Target: DUF5824 domain-containing protein, of viral origin: MAVRRKPLSAKTLATLRAKAKKSKLFNLADLKASFRRGQGAFLSAGSRPRIPMNAWAMARVNKLIKRGRSGTFDKDIIRRASKRKRK

Starting nanobody (the binder), numbered sequentially along the chain: QVQLQESGGGLVQAGGSLRLSCAASERLDSVDLLGWFRQGPGKEREFAAAISTDFTDTYYADSVKGRFTISRDNDKNTVYLQMNSLKPDDTAVYYCAALEILVGPPRDRFTPKVYWGQGTQVTVSS

Backbone model:
Amino acid sequence: MAVRRKPLSAKTLATLRAKAKKSKLFNLADLKASFRRGQGAFLSAGSRPRIPMNAWAMARVNKLIKRGRSGTFDKDIIRRASKRKRK
Amino acid sequence: QVQLQESGGGLVQAGGSLRLSCAASERLDSVDLLGWFRQGPGKEREFAAAISTDFTDTYYADSVKGRFTISRDNDKNTVYLQMNSLKPDDTAVYYCAALEILVGPPRDRFTPKVYWGQGTQVTVSS
């Protein structure tokens, strides 16, 4: 059984909510999922540079938002968000 | 390729302030984070501060929180580190860094790409 991850901090959640509110494509659930994947990817890499995990994970979310429908990762998230917006 | 130039280093008395600048040679469209790392005598290079390229997110090492402020010029490819209340322990070579997140197969794995500046010496005398 996988180790249960700690709840996201109030600060992290507030940041994700603000980004979701401004996004025309992604909702909060989408951005939380992407953030969690960034945390997981960071732990797997385990190397340089030694930046905080949350800085890395949030930067990944920002790249997803910036690329939108043209993104090259989190494609399942992009597809479900795109279907939700219809066009 | 991104080229980074730091400036603003020097000698300063404890309690003093210093502002570092880092200019990028070209557009930062692919860069996800801009930041500062530092390497003190006999120590490994360590994280100090970072800012997202859209300015919405800032991050600080615990050792500098409340004393250092990272910022970015909206109209220029320049990032700043305002360093206040400097201590002798802040003595280090400070490196500007641009970080690009490369995410790809398998399973959207992380591959970091980092562009480093040459470094600028900050020396804090007691």

All structures and binding outcomes here are predictions from computed interfaces, not measurements.

## Step 1

Q: For binding, are the binder changes L to I at position 33, Y to L at 59, D to N at 108 and R to N at 109 an upgrade or a downgrade?

A: A predicted downgrade. Binder N108 loses aspartate's salt bridge to target R60 and its contacts with F73 and D74. Binder L59 trades target N54 and A55 for P52, while I33 trades target A55 for I51. The lost charge pair may matter, but no change is tested alone.

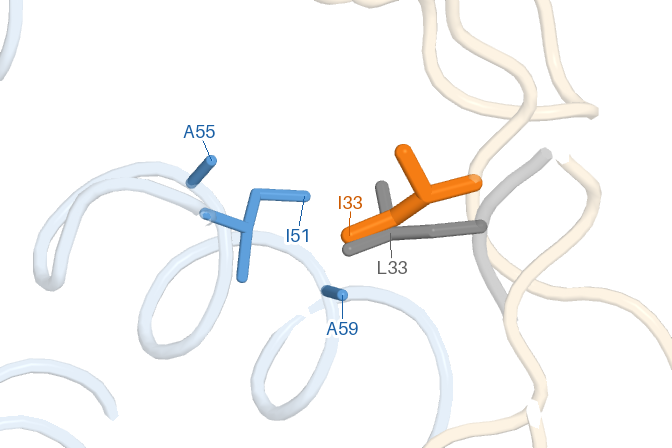
L to I at binder position 33 near target I51, A55 and A59, with the old side chain gray, the new orange and target residues blue. In every panel, a dashed line is a polar contact in that particular model; the text goes by what most predictions agree on, which may be fewer bonds.

## Step 2

Q: With V to I at position 103 and K to T at 113, does the binder bind less well than the parent sequence?

A: No, just as well in the model. The longer I103 keeps target F73 and also reaches R60, while binder position 113 stays off the interface. The parent sequence stands.

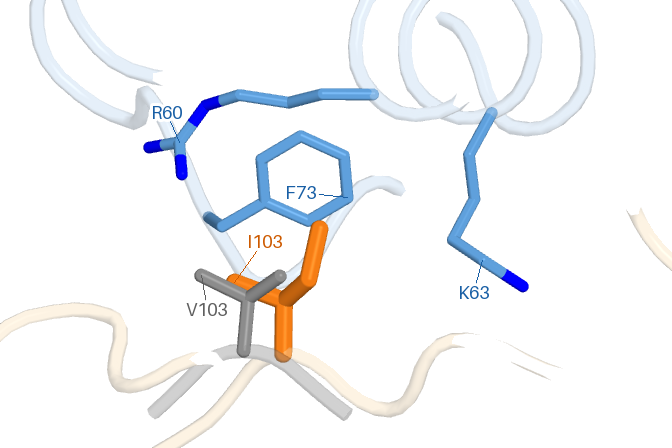
V to I at position 103, with target R60, K63 and F73.

## Step 3

Q: True or false: D to F at position 29, L to Y at 33, Y to K at 59 and R to I at 109 weaken the binder.

A: True, it is predicted to be far weaker. No reliable bound arrangement emerges, so the new contacts are unknown. Binder L33 and Y59 originally lie against the target helix around A55, where added bulk or charge might fit poorly.

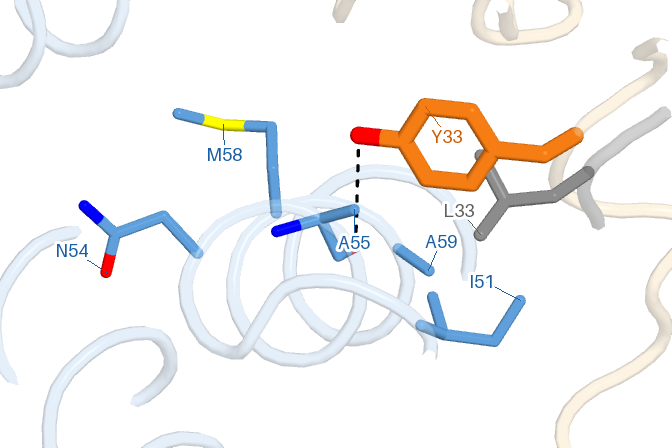
L to Y at position 33, with target A55, M58 and A59.

## Step 4

Q: Do L to A at position 99 and F to L at 110 leave binding unchanged?

A: Yes, essentially, as predicted. The small binder A99 loses target P49 and only grazes I51. Binder L110 keeps target W56 and exchanges A41 for R60, suggesting that an aromatic ring is optional here. Neither change is kept.

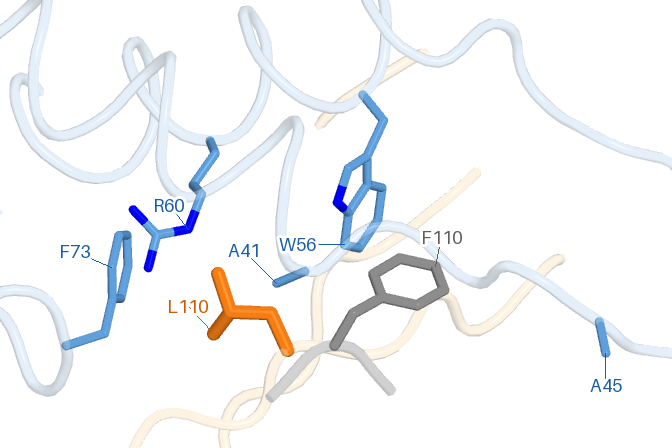
F to L at position 110, with target A41, W56 and R60.

## Step 5

Q: What do D to R at position 29 and S to G at 52 predict for target engagement?

A: Probably no change. Binder R29 only brushes target K66, losing a backbone hydrogen bond, and G52 gives up a faint contact with target N62. Both contacts seem dispensable, and the parent sequence stays.

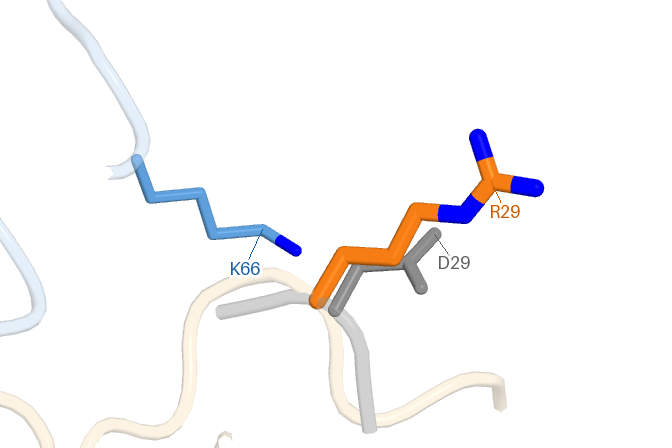
D to R at position 29, with target K66.

## Step 6

Q: After D to Y at position 32, S to R at 52, Y to I at 59 and L to R at 99, how well does the binder bind?

A: Far less well, the model predicts, and its placement is uncertain. Removing binder D32 rules out its salt bridge with target K63, and the new arginines may suit this lysine- and arginine-rich target poorly.

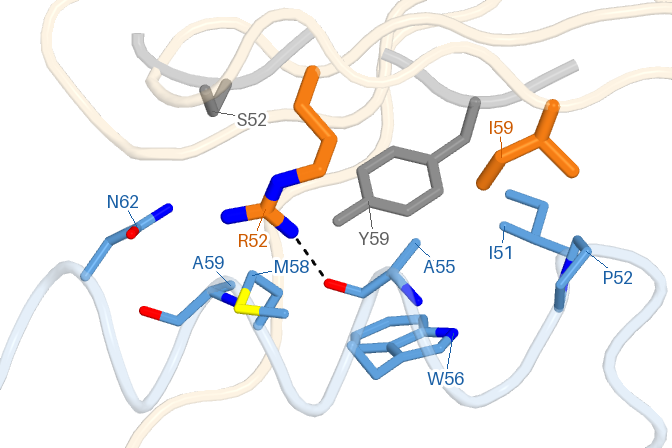
Y to I at position 59 and S to R at 52, with target A55, M58 and N62.

## Step 7

Q: Are L to Q at position 33 and I to F at 101 an upgrade or a downgrade?

A: Neither; a sideways move in predicted binding. Binder Q33 replaces nonpolar contacts with a hydrogen bond to the backbone of target A55. Binder F101 keeps target W56 and A59 and adds I51. Gains and losses may cancel, and neither change is kept.

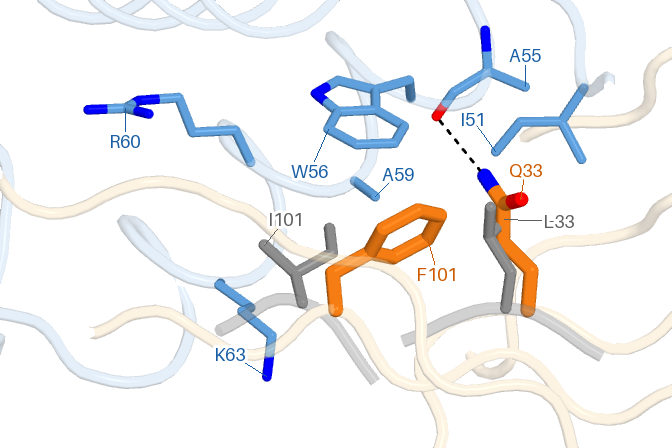
I to F at position 101 and L to Q at 33, with target I51, A55 and W56.

## Step 8

Q: With L to P at position 99 and F to W at 110, does the binder bind less well than the parent sequence?

A: No, about as well by prediction. The larger W110 leaves target A41 for A45 and R48 but holds W56, and P99 retains only target I51. Binder D108 loses its contact with target F73 and its hydrogen bond to D74, perhaps offsetting any gain. The parent sequence stays.

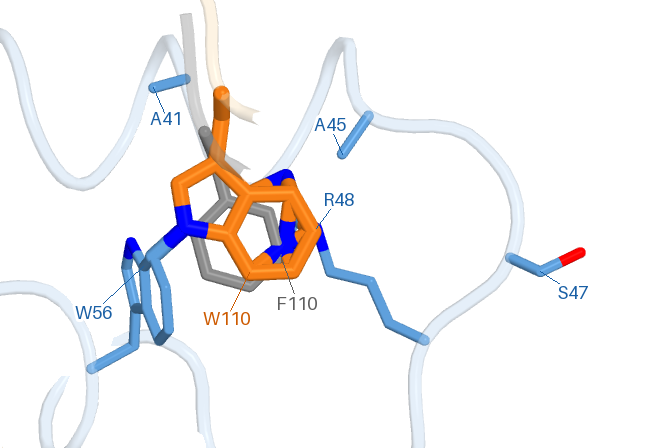
F to W at position 110, with target A45, R48 and W56.

## Step 9

Q: True or false: L to N at position 33, D to W at 57, D to Q at 108 and R to H at 109 weaken the binder.

A: True, predicted binding falls sharply. The model finds no dependable complex. Removing the aspartates that pair with target K19 and R60 is one plausible cause.

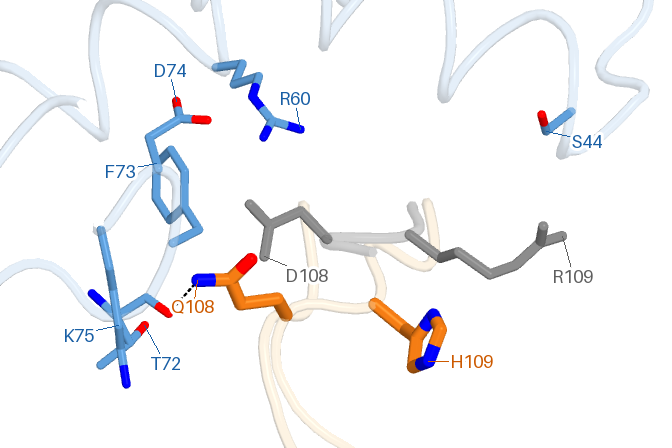
D to Q at position 108 and R to H at 109, with target R60, F73 and D74.

## Step 10

Q: Do S to R at position 52, D to L at 54, F to Y at 110 and V to M at 114 leave binding unchanged?

A: No, predicted binding goes far down. Binder R52 hydrogen-bonds to the backbone of target A55, L54 meets target K66, and Y110 adds target R60, while M114 loses target P49. These contacts do not explain so large a drop, though the added positive charge could contribute.

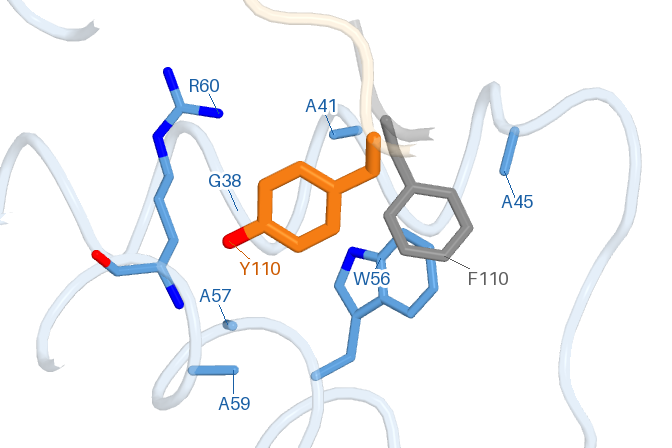
F to Y at position 110, with target A41, W56 and R60.

## Step 11

Q: What do F to A at position 55 and V to I at 103 predict for target engagement?

A: Probably stronger engagement, and this becomes the parent sequence. Binder I103 again spans target R60 and F73, and binder D108 gains a backbone hydrogen bond to R60. Binder position 55 has no lasting contact before or after. Since I103 brought no gain in step 2, it cannot simply take the credit.

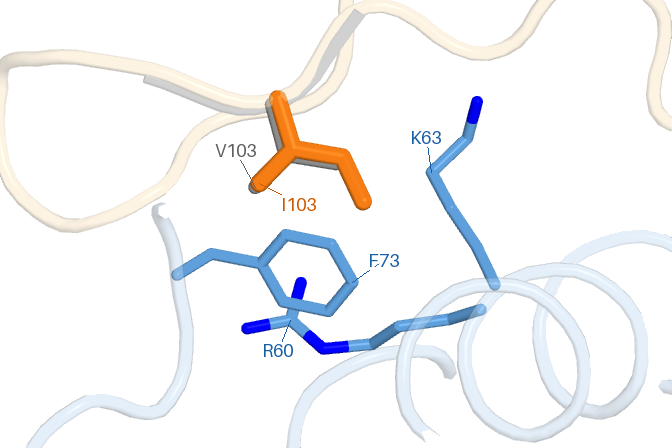
V to I at position 103, with target R60, K63 and F73.

## Step 12

Q: After D to Q at position 32 and D to Q at 57, how well does the binder bind?

A: Probably about as well as before. The salt bridges to target K63 and K19 disappear, but binder Q32 rests against target A59 and K63, while Q57 meets target T15 and M58 and still hydrogen-bonds to N62. These contacts may compensate. The aspartates stay.

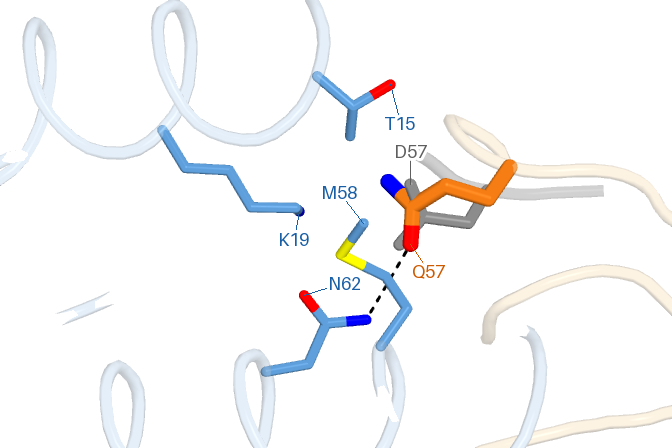
D to Q at position 57, with target T15, K19, M58 and N62.

## Step 13

Q: Are S to M at position 52 and Y to I at 59 an upgrade or a downgrade?

A: A predicted downgrade. Binder M52 reaches target A55, M58 and A59, but I59 loses target N54, and binder D57 loses its hydrogen bond to target N62. Bulk at position 52 may displace useful neighbours.

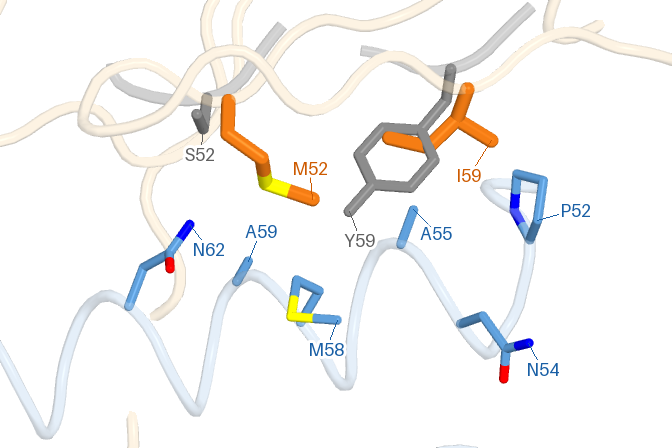
S to M at position 52 and Y to I at 59, with target N54, A55 and M58.

## Step 14

Q: With L to M at position 34, D to S at 54, R to T at 107 and F to M at 110, does the binder bind less well than the parent sequence?

A: No, it is predicted to bind better, and all four changes carry forward. Flexible M110 keeps target A41 and W56 and adds R60. Binder S54 grazes target N62, to which binder S52 now hydrogen-bonds. Binder positions 34 and 107 remain off the interface. Individual contributions are unresolved.

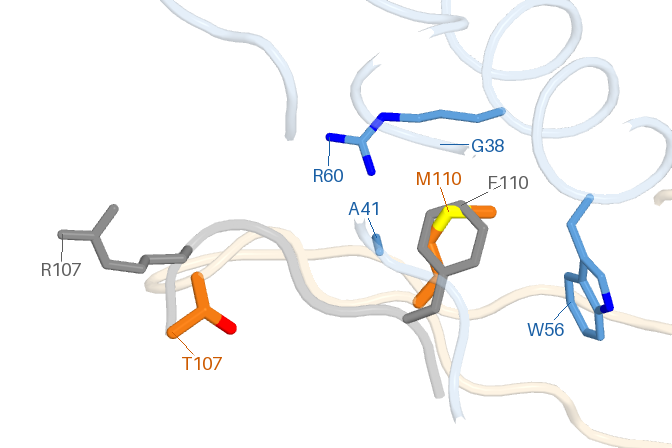
F to M at position 110 and R to T at 107, with target A41, W56 and R60.

## Step 15

Q: True or false: P to G at position 105 and P to L at 112 weaken the binder.

A: False, it becomes stronger in the prediction, and both changes are kept. Binder G105 lets go of target T72, while L112 exchanges target R48 and W56 for nonpolar I51. Binder Y59 regains target N54, and I101 regains target A59. Removing rigid prolines may help the CDR3 loop settle.

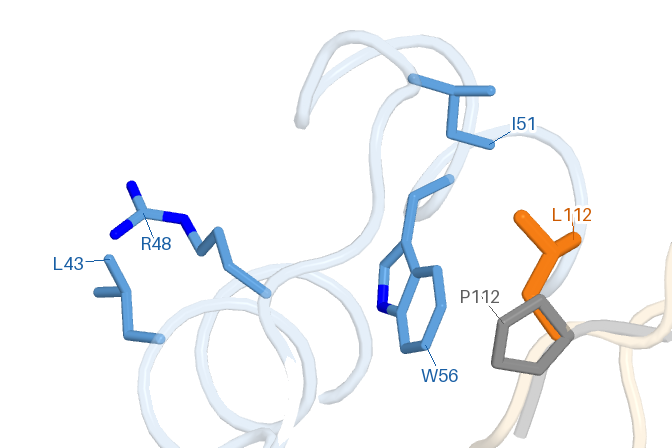
P to L at position 112, with target R48, I51 and W56.

## Step 16

Q: Do S to F at position 52 and I to P at 101 leave binding unchanged?

A: No, predicted binding goes down. Binder P101 loses target A59 and the backbone hydrogen bond to K63, which it now merely touches. Binder F52 presses against target M58, A59 and N62, and binder D57 again loses its bond to N62, suggesting crowding.

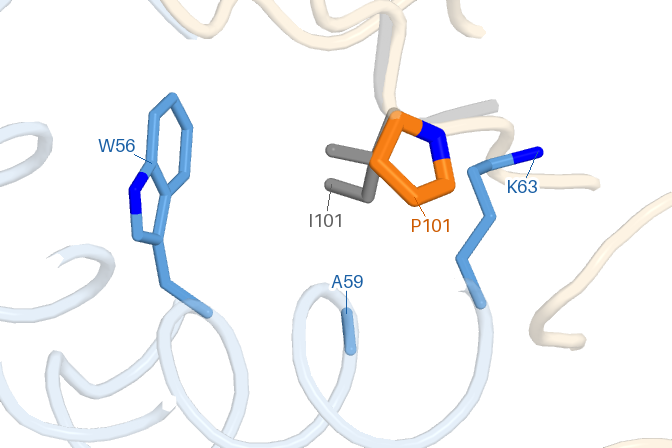
I to P at position 101, with target W56, A59 and K63.

## What the target favors

The best design combines steps 11, 14 and 15 and is predicted to bind far better than the start: QVQLQESGGGLVQAGGSLRLSCAASERLDSVDLMGWFRQGPGKEREFAAAISTSATDTYYADSVKGRFTISRDNDKNTVYLQMNSLKPDDTAVYYCAALEILIGGPTDRMTLKVYWGQGTQVTVSS

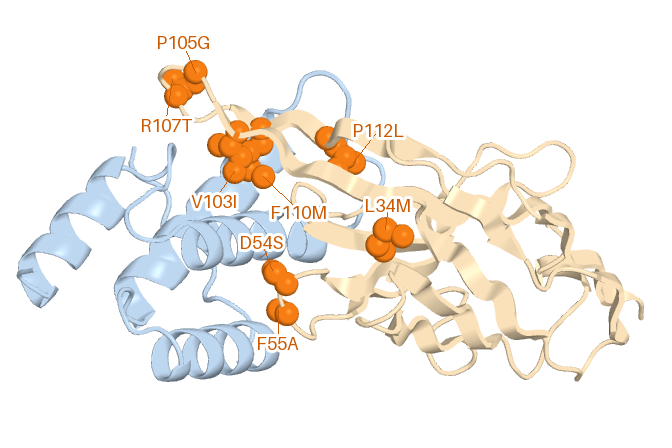
The final complex, with the target pale blue, the binder pale orange and side chains that differ from the start as orange spheres.

The predictions favor nonpolar CDR3 side chains: I101 against target A59, I103 against target R60 and F73, M110 against target A41, W56 and R60, and L112 against target I51. The binder's framework F37 and F47 also cover target I51.

Acidic binder residues complement the target's positive charges. D108, paired with target R60, seems most worth keeping, whereas D32 and D57, paired with target K63 and K19, can become glutamine together at little predicted cost.

The predictions also favor keeping binder Y59 against target N54 and A55, and a small residue at binder position 52. Every variant that replaces Y59 or D108, or enlarges position 52, fares worse, though always alongside other changes.